Side-chain changes in a minibinder against a DUF1641 domain-containing protein

The starting design was a 71-residue minibinder with two helices, both laid against a mostly helical surface of the DUF1641 domain-containing protein from Candidatus Syntrophoarchaeum butanivorans. All structures and binding effects described here were computed, and none was measured.

Target sequence: MIGVAQDETIVIPGLEPSEIETLREILGTIGFLKSYMNDQMIHDLSEALSTTFKLVNILLSTDLIEIMERAMQDPDLDRALLDPIGVMEKYTSGELDEEAEEYMERGMGIMMALLIALGKASTHL

Starting design: SSEEEEKSKKLAKPFKKHRSQLIDLKNKLTKKLERLQKKGNGDGEKIERTKQKIKILQKLITIDSVIIESL

Folding the sequences together gives this model.
């Protein structure tokens, strides 16, 4: 049915088949784009990749991914997504208890670090 | 051609730098895991998270290596 090269499965140790297929698509895209891109476009892509990798490194060097997974499962986040104005009013009114304020400071610090890293990468040319 | 080799070199550079950073991070987390396992009071959740992060890092290092070799 889908008769394309079923017997030519490439096995890469440590990767699942879906990850290998995604990698194959990435390589094909890079090869295609390389044929049409001039030197300036290659430079711009290389800079964009470098910026992206700095962000990925920040995500991997901290507990940020685990923190985000727990946050996405938190019912308080669902409440904020449904009523963002109400949550903003609580932040500006000072109604958050001391524990919630500490959590807010931690989240703000993480977000500010990410924003600063993105800003730095975007200005280096 | 020589021009296409130059384009491949430029495109490979961010992946090579990324792979080096991932290897450094993997080494740091491996040492962290050793310290966590030696404490004896058994922070099992932190140990498991660190193990999973090392596993992910190895996958990303492998992916970068394949991309670099293909360029």
């Amino acid at each position: 049915m889908i008769g394309v090269a079923q017997d030519e499965t490439i096995v890469i140790p440590g990767l699942e088949p879906s990850e290998i297929e995604t990698l194959r698509e990435i390589l094909g895209t890079i090869g295609f784009l390389k044929s049409y891109m001039n030197d300036q476009m290659i430079h711009d892509l290389s800079e964009a990749l470098s910026t992206t990798f700095k962000l990925v490194n920040i995500l991997l060097s901290t507990d940020l991914i685990e923190i985000m997974e727990r946050a996405m499962q938190d019912p308080d986040l669902d409440r904020a997504l449904l009523d963002p104005i109400g949550v903003m009013e609580k932040y500006t009114s000072g109604e958050l208890d001391e524990e919630a304020e500490e959590y807010m400071e931690r989240g703000m610090g993480i977000m500010m670090a990410l924003l600063i890293a993105l800003g730095k990468a975007s200005t280096h040319l | 051609s020589s021009e296409e080799e130059e384009k491949s070199k430029k495109l490979a550079k961010p992946f090579k730098k990324h792979r080096s950073q991932l290897i450094d991070l993997k080494n740091k987390l491996t040492k962290k895991l050793e310290r966590l396992q030696k404490k004896g009071n058994g922070d099992g959740e932190k140990i498991e998270r660190t193990k999973q992060k090392i596993k992910i890092l190895q996958k990303l290092i492998t992916i970068d290596s394949v991309i670099i070799e293909s360029l």

On binder helix 1, Leu11, Pro14, Phe15, His18 and Leu25 followed a hydrophobic strip formed by target Leu45, Leu49, Phe53 and Leu60. On helix 2, Ile63, Val66 and Ile67 covered a second patch, target Leu15, Leu23 and Leu27. Salt bridges tied that helix to target Glu19, Asp63 and Arg70. Each variant was made from the best binder so far, called the working design, and every change below is on the binder.

1. Ser8 to Glu, Leu25 to Phe and Lys59 to Tyr came together. Ser8 had hydrogen-bonded to target Lys34, Leu25 had rested on target Leu60 and Ser61, and Lys59 had lain on target Leu15 while pairing with target Glu19. Swapped into the working design, the changes severely impaired predicted binding. The model could not place this variant reliably. Losing the lysine's charge is a possible cause, but the three changes cannot be separated.

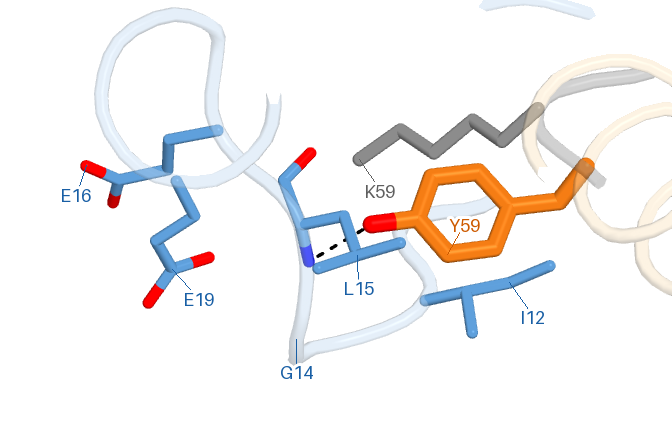
Lys59 to Tyr near target Leu15 and Glu19, with the old side chain gray, the new one orange and target residues blue. In every panel, a dashed line is a polar contact in that particular model; the text goes by what most predictions agree on, which may be fewer bonds.

2. Gln52 to Arg altered a helix 2 residue that had no lasting contact with the target. What it did, basically, was leave predicted binding about as it was. The arginine found no steady partner either, which probably explains the indifference, and the starting design stayed.

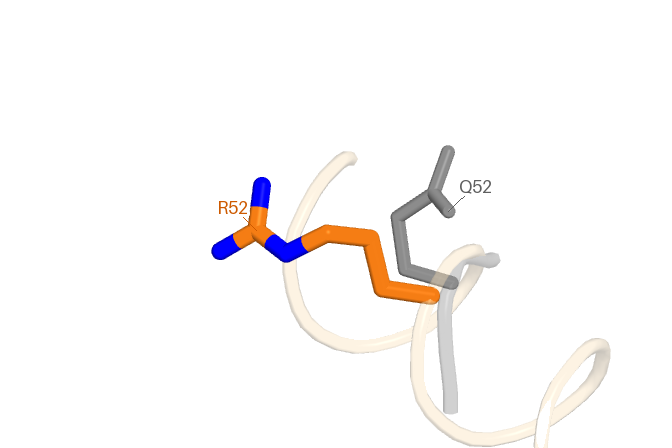
Gln52 to Arg, with no target residue near enough to draw.

3. Phe15 to Leu replaced a helix 1 ring that sat against target Leu49 and Phe53. Introduced into the binder, it gave a lower predicted affinity. Leucine reached only target Phe53, and new hydrogen bonds from binder Lys7 and Gln21 did not compensate. The larger ring seemed to cover the strip better, and Phe15 was kept.

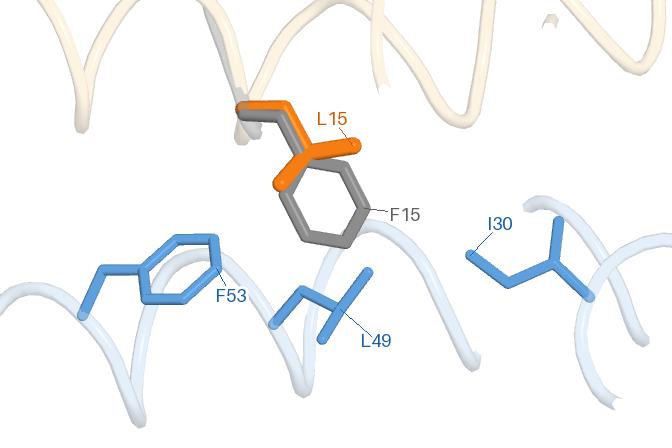
Phe15 to Leu beside target Ile30, Leu49 and Phe53.

4. Leu22 to Tyr and Leu29 to Phe, both on helix 1, were combined with Gln52 to Arg. Leu22 had only grazed target Leu60, and the other two had no regular partner. By the model's reckoning, this variant was a stronger binder, and it became the working design. Tyr22 lay against target Phe53 and Val56, Phe29 covered target Leu60, and Arg52 formed a salt bridge with target Glu66. Since Arg52 alone had made no difference, the gain plausibly involved one or both rings burying more hydrophobic surface.

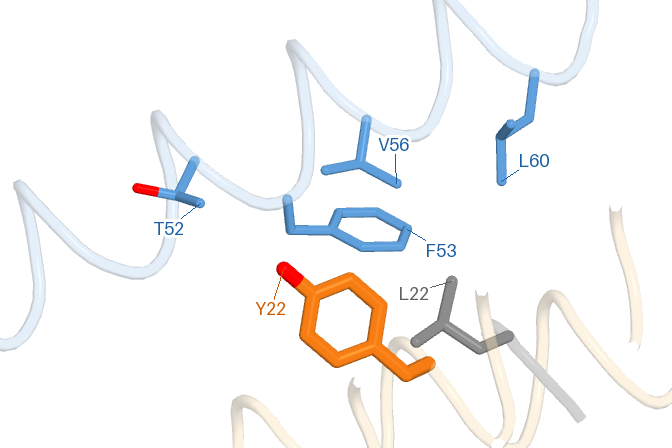
Leu22 to Tyr beside target Thr52, Phe53, Val56 and Leu60.

5. Ser70 to Met enlarged a residue at the end of helix 2 that just brushed target Leu27. With this change, the modelled binder appeared to bind much less tightly, so Ser70 stayed. Methionine did settle on target Leu27, while contacts shifted around binder Lys7, Lys10 and Pro14. These differences do not readily explain so large a loss.

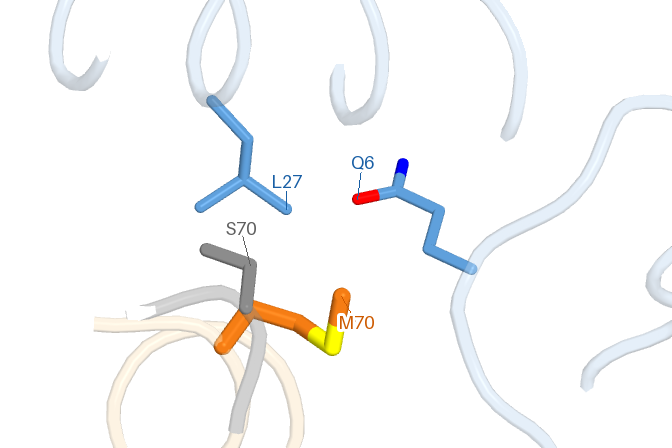
Ser70 to Met near target Gln6 and Leu27.

6. Leu25 to Val, Ile56 to Thr and Leu57 to Gly spanned both helices. Leu25 had been touching target Phe53 and Asn57, while Leu57 and, faintly, Ile56 met target Leu60. For this set, the model expected binding to fall, and it was dropped. Val25 touched target Ser61 instead, and neither Thr56 nor Gly57 held a contact. Reduced hydrophobic cover is a likely reason, and glycine may also have loosened helix 2.

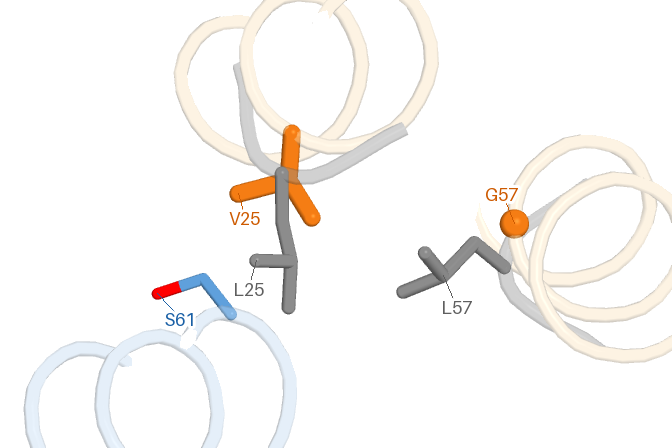
Leu25 to Val and Leu57 to Gly near target Ser61, with the old binder superimposed on the new pose.

7. His18 to Ser, Gly42 to Pro and Arg49 to Ile came next. His18 had leaned on target Leu49 and hydrogen-bonded to its backbone, Gly42 sat in the loop without a target partner, and Arg49 lay against target Glu66, near target Arg70. Swapped into the working design, the changes badly impaired predicted binding and were discarded. Ser18 and Pro42 made no steady contact. Ile49 still touched target Glu66, but binder Arg52 lost its salt bridge there. Removing a positive charge or stiffening the loop could each have contributed.

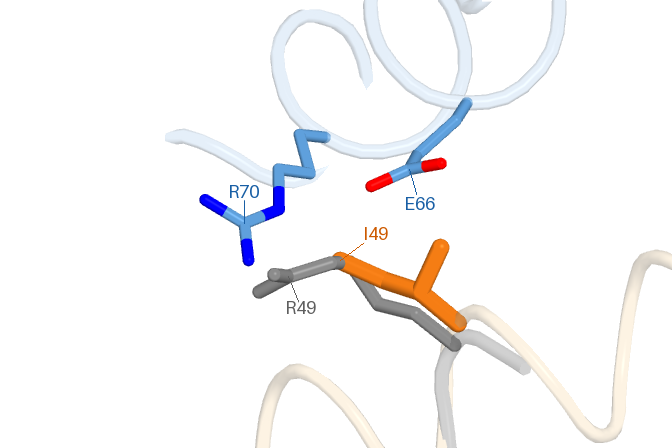
Arg49 to Ile near target Glu66 and Arg70, with the old binder superimposed on the new pose.

8. Asp24 to Gly removed a helix 1 side chain that did not engage the target. Its effect, basically, was to leave computed binding about where it was. Glycine made no contact either, suggesting that this position mattered little to the interface. The change was not carried forward.

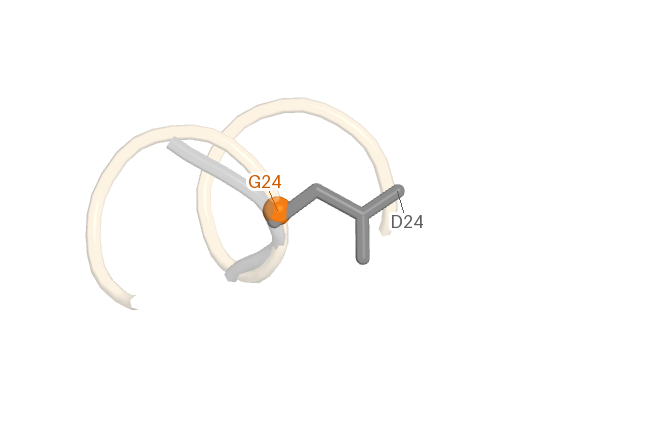
Asp24 to Gly, with no target residue within drawing distance.

9. Arg49 to Phe changed only the helix 2 residue that lay against target Glu66 and near the like charge of target Arg70. Introduced into the binder, it gave a severely compromised predicted affinity, with no trustworthy pose to inspect. Both hydrophobic replacements here had now appeared in much weaker predictions, so a positive charge beside the target's glutamate probably outweighed any repulsion. Arg49 stayed.

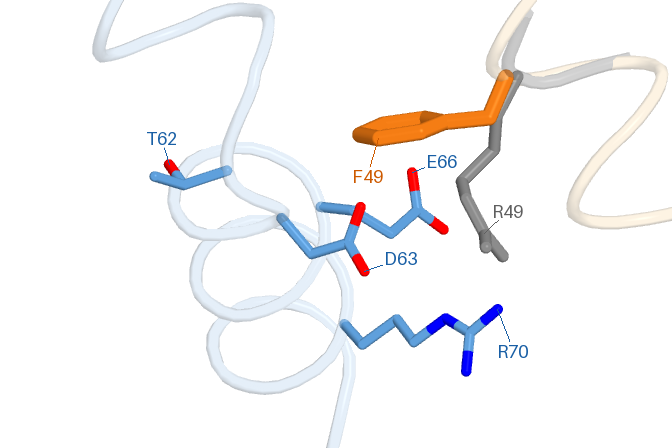
Arg49 to Phe near target Asp63, Glu66 and Arg70, with the variant superimposed on the earlier design's pose.

10. Pro14 to Val changed a helix 1 residue resting on target Leu45 and Ser46. By the model's reckoning, the variant was a stronger binder, and it became the working design. Val14 itself touched only target Ser46, but binder Glu4 and Lys7 now met target Lys34, and Lys7 hydrogen-bonded to the backbone of target Ser35. Some packing on target Met37 was lost, as was binder Arg52's salt bridge. Proline cannot donate a backbone hydrogen bond, so replacing it may have let the helix seat better.

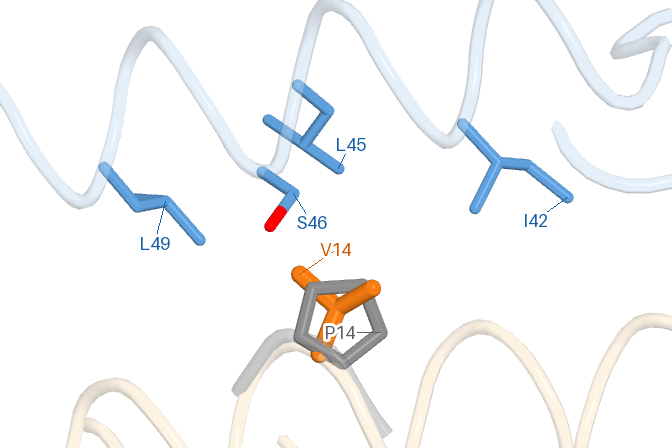
Pro14 to Val beside target Ile42, Leu45, Ser46 and Leu49.

11. Phe29 to Val replaced the ring covering target Leu60. With valine, the modelled binder appeared to bind about as tightly, although position 29 no longer reached the target. A like-charge approach between binder Glu45 and target Glu66 also disappeared. The ring's contact seemed dispensable, but with no gain the working design kept Phe29.

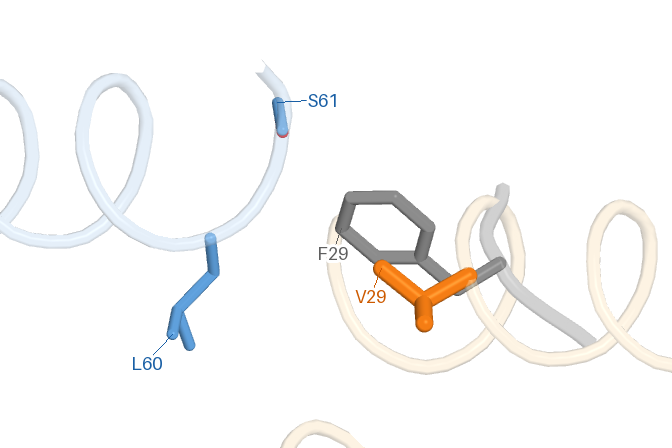
Phe29 to Val near target Leu60 and Ser61.

12. Tyr22 to His exchanged the ring lying on target Phe53 and Val56. For this change, the model expected binding to fall sharply. Histidine gave up both contacts for a hydrogen bond to target Asn57, and binder Lys10 lost a salt bridge with target Asp39. A smaller, more polar ring was probably a poor match for this hydrophobic spot, and Tyr22 stayed.

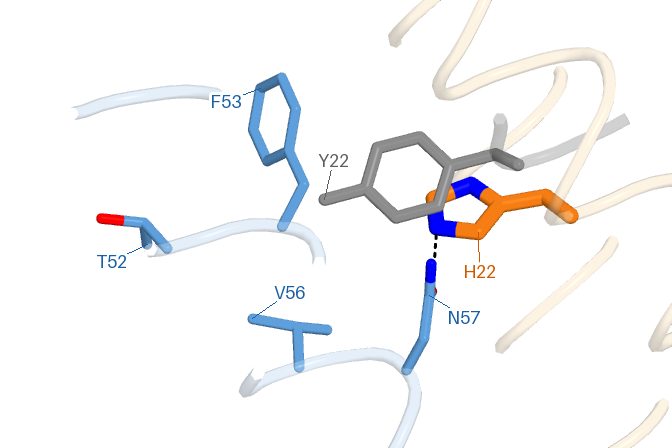
Tyr22 to His beside target Phe53, Val56 and Asn57.

13. Ser8 to Tyr, Val14 to Ile and Phe29 to Ser all fell on helix 1. The old residues had contacted target Lys34, Ser46 and Leu60, respectively. Swapped into the working design, the changes impaired predicted binding and were set aside. Tyr8 lay against target Lys34 without the hydrogen bond, Ile14 spread over target Leu45, Ser46 and Leu49, and Ser29 had no partner. The lost hydrogen bond or lost hydrophobic cover may have outweighed isoleucine's wider reach.

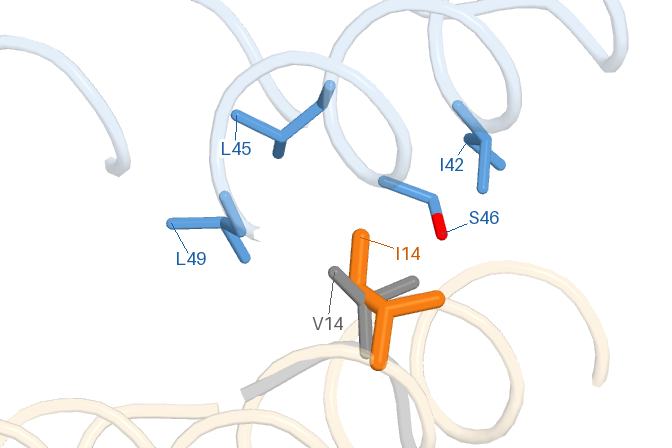
Val14 to Ile beside target Ile42, Leu45, Ser46 and Leu49.

14. Gln21 to His altered a helix 1 neighbour of target Phe53. What it did, basically, was leave predicted binding unchanged. Histidine touched the same target ring, so either side chain apparently served. Binder Arg52 regained its salt bridge with target Glu66 to no clear benefit, and Gln21 remained.

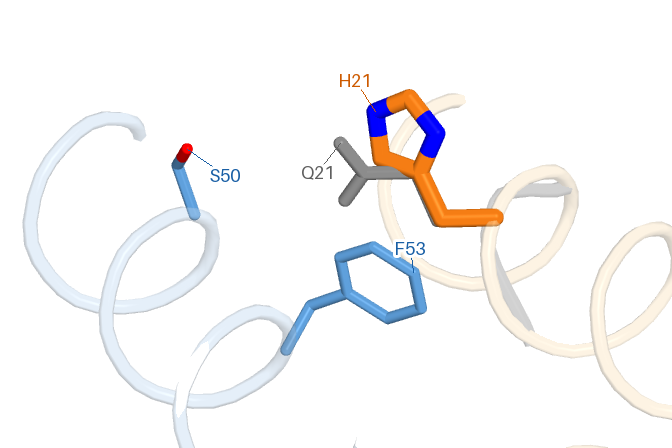
Gln21 to His near target Ser50 and Phe53.

15. Leu11 to Met, Tyr22 to His and Ile67 to Pro were made together. Leu11 had nestled among target Lys34, Met37 and Ile42, Tyr22 on target Phe53 and Val56, and Ile67 among target Leu23, Ile26, Leu27 and Ile30. Introduced into the binder, they gave a far lower predicted affinity and were rejected. No dependable pose emerged. His22 alone had already been very costly, and proline may additionally have distorted the end of helix 2.

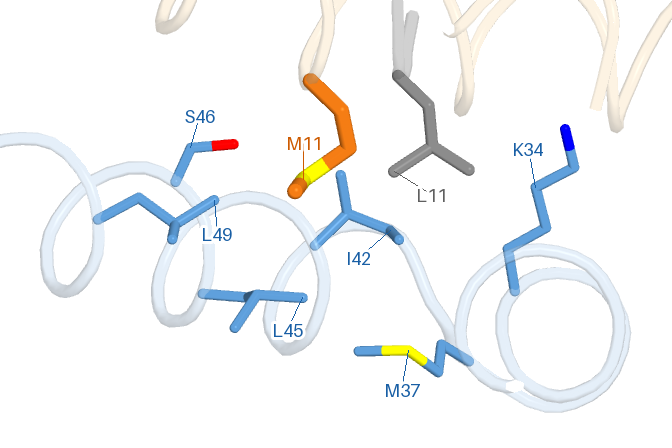
Leu11 to Met among target Lys34, Met37, Ile42 and Leu45.

16. Leu11 to Ile changed the branching of the side chain facing target Lys34, Met37 and Ile42. By the model's reckoning, this variant was about as good a binder as the working design. Isoleucine kept the same partners, suggesting that a hydrophobic residue of similar size was enough. Leu11 was retained.

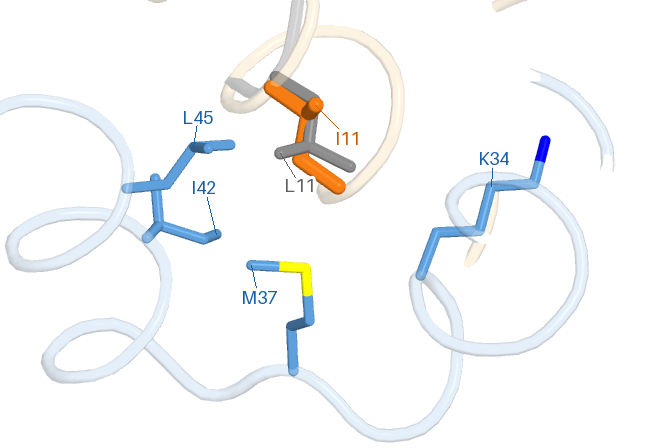
Leu11 to Ile among target Lys34, Met37, Ile42 and Leu45.

17. Glu4 to Arg, Lys7 to Leu and Val14 to Trp reworked the early part of helix 1. Glu4 and Lys7 had touched target Lys34, Lys7 had also hydrogen-bonded to the backbone of target Ser35 and Met37, and Val14 had met target Ser46. With these changes, the modelled binder appeared to bind far less tightly and could not be placed with confidence. Charge repulsion, lost hydrogen bonds and crowding by tryptophan are all possible reasons. None of the changes was kept.

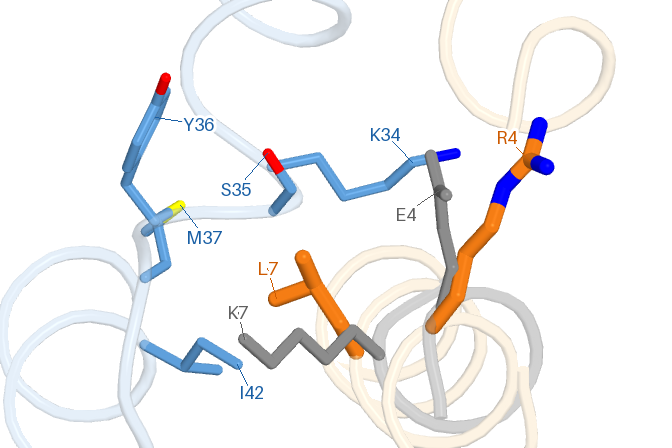
Lys7 to Leu and Glu4 to Arg near target Lys34, Ser35 and Met37, with the variant superimposed on the earlier design's pose.

18. Lys53 to Arg, Lys59 to Arg and Thr62 to Met lay along helix 2. Lys53 had touched target Leu60 and hydrogen-bonded to its backbone, Lys59 had engaged target Leu15 and Glu19, and Thr62 had skimmed target Ile12, Pro13 and Leu15. For this set, the model expected binding to fall, so it was dropped. Arg53 kept the lysine's contacts and Met62 reached target Ile12, but Arg59 retained only the salt bridge with target Glu19. Binder Ile63 lost target Leu15 and binder Ile67 lost target Leu23, so looser helix 2 packing may explain the result.

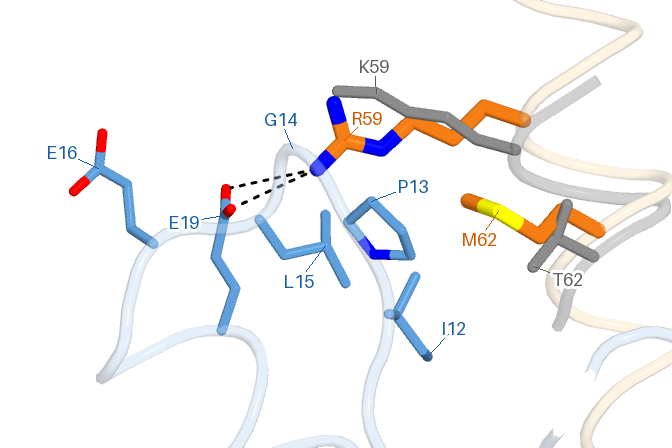
Lys59 to Arg and Thr62 to Met near target Ile12, Leu15 and Glu19.

19. His18 to Ser, this time alone, replaced the residue that touched target Leu49 and hydrogen-bonded to its backbone. Swapped into the working design, it did not appreciably alter predicted binding, and His18 stayed. Serine still touched target Leu49 without the hydrogen bond, and binder Arg52 paired with target Glu66 again. This points toward Pro42 or Ile49 as the trouble in variant 7, although that variant still had Pro14.

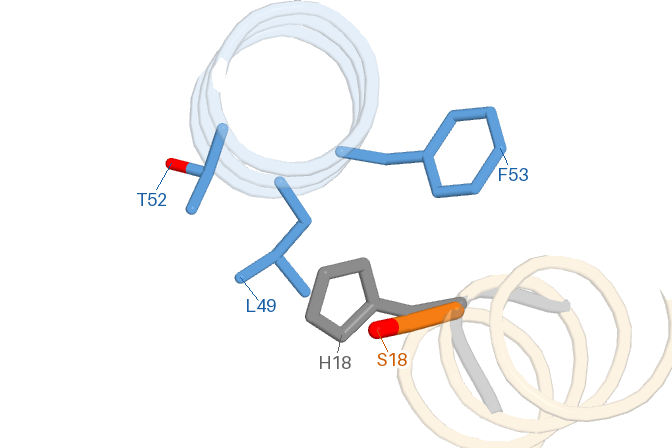
His18 to Ser beside target Leu49, Thr52 and Phe53.

The best design overall was variant 10, which carried Pro14 to Val, Leu22 to Tyr, Leu29 to Phe and Gln52 to Arg. It was predicted to bind far better than the starting design.

Final design: SSEEEEKSKKLAKVFKKHRSQYIDLKNKFTKKLERLQKKGNGDGEKIERTKRKIKILQKLITIDSVIIESL

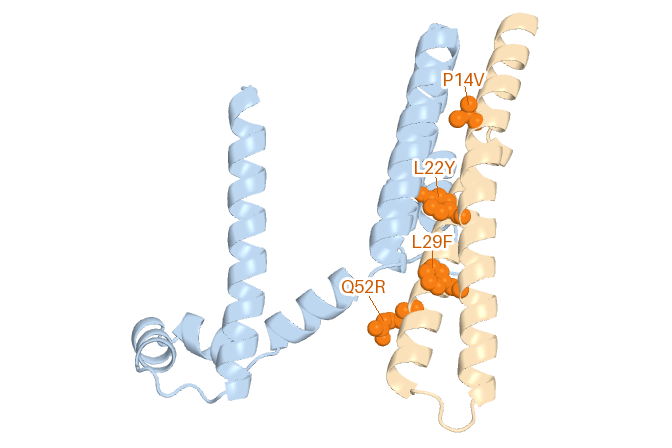
The whole final complex, with the target pale blue, the binder pale orange and the side chains that differ from the start shown as orange spheres.

The predictions favored a binder that covered the target's hydrophobic strip with large aromatic residues: Phe15 against target Ile30, Leu45 and Leu49, and Tyr22 against target Phe53 and Val56. They preferred valine to proline at binder position 14 and accepted leucine or isoleucine at 11. On helix 2, they favored keeping Arg49 beside target Glu66. Binder positions 18, 21, 24, 29 and 52 each tolerated the single change tried there.

Other parts of the interface were changed only in groups, so the evidence is weaker. It supported keeping Lys7 and Ser8 as hydrogen-bond partners around target Lys34 to Met37, Lys59 at target Glu19, and full-sized aliphatic residues at binder positions 25, 57 and 67. The predictions argued against leucine at 15, histidine at 22, a hydrophobic residue at 49 and methionine at 70, and more tentatively against glycine or proline where helix 2 meets the target.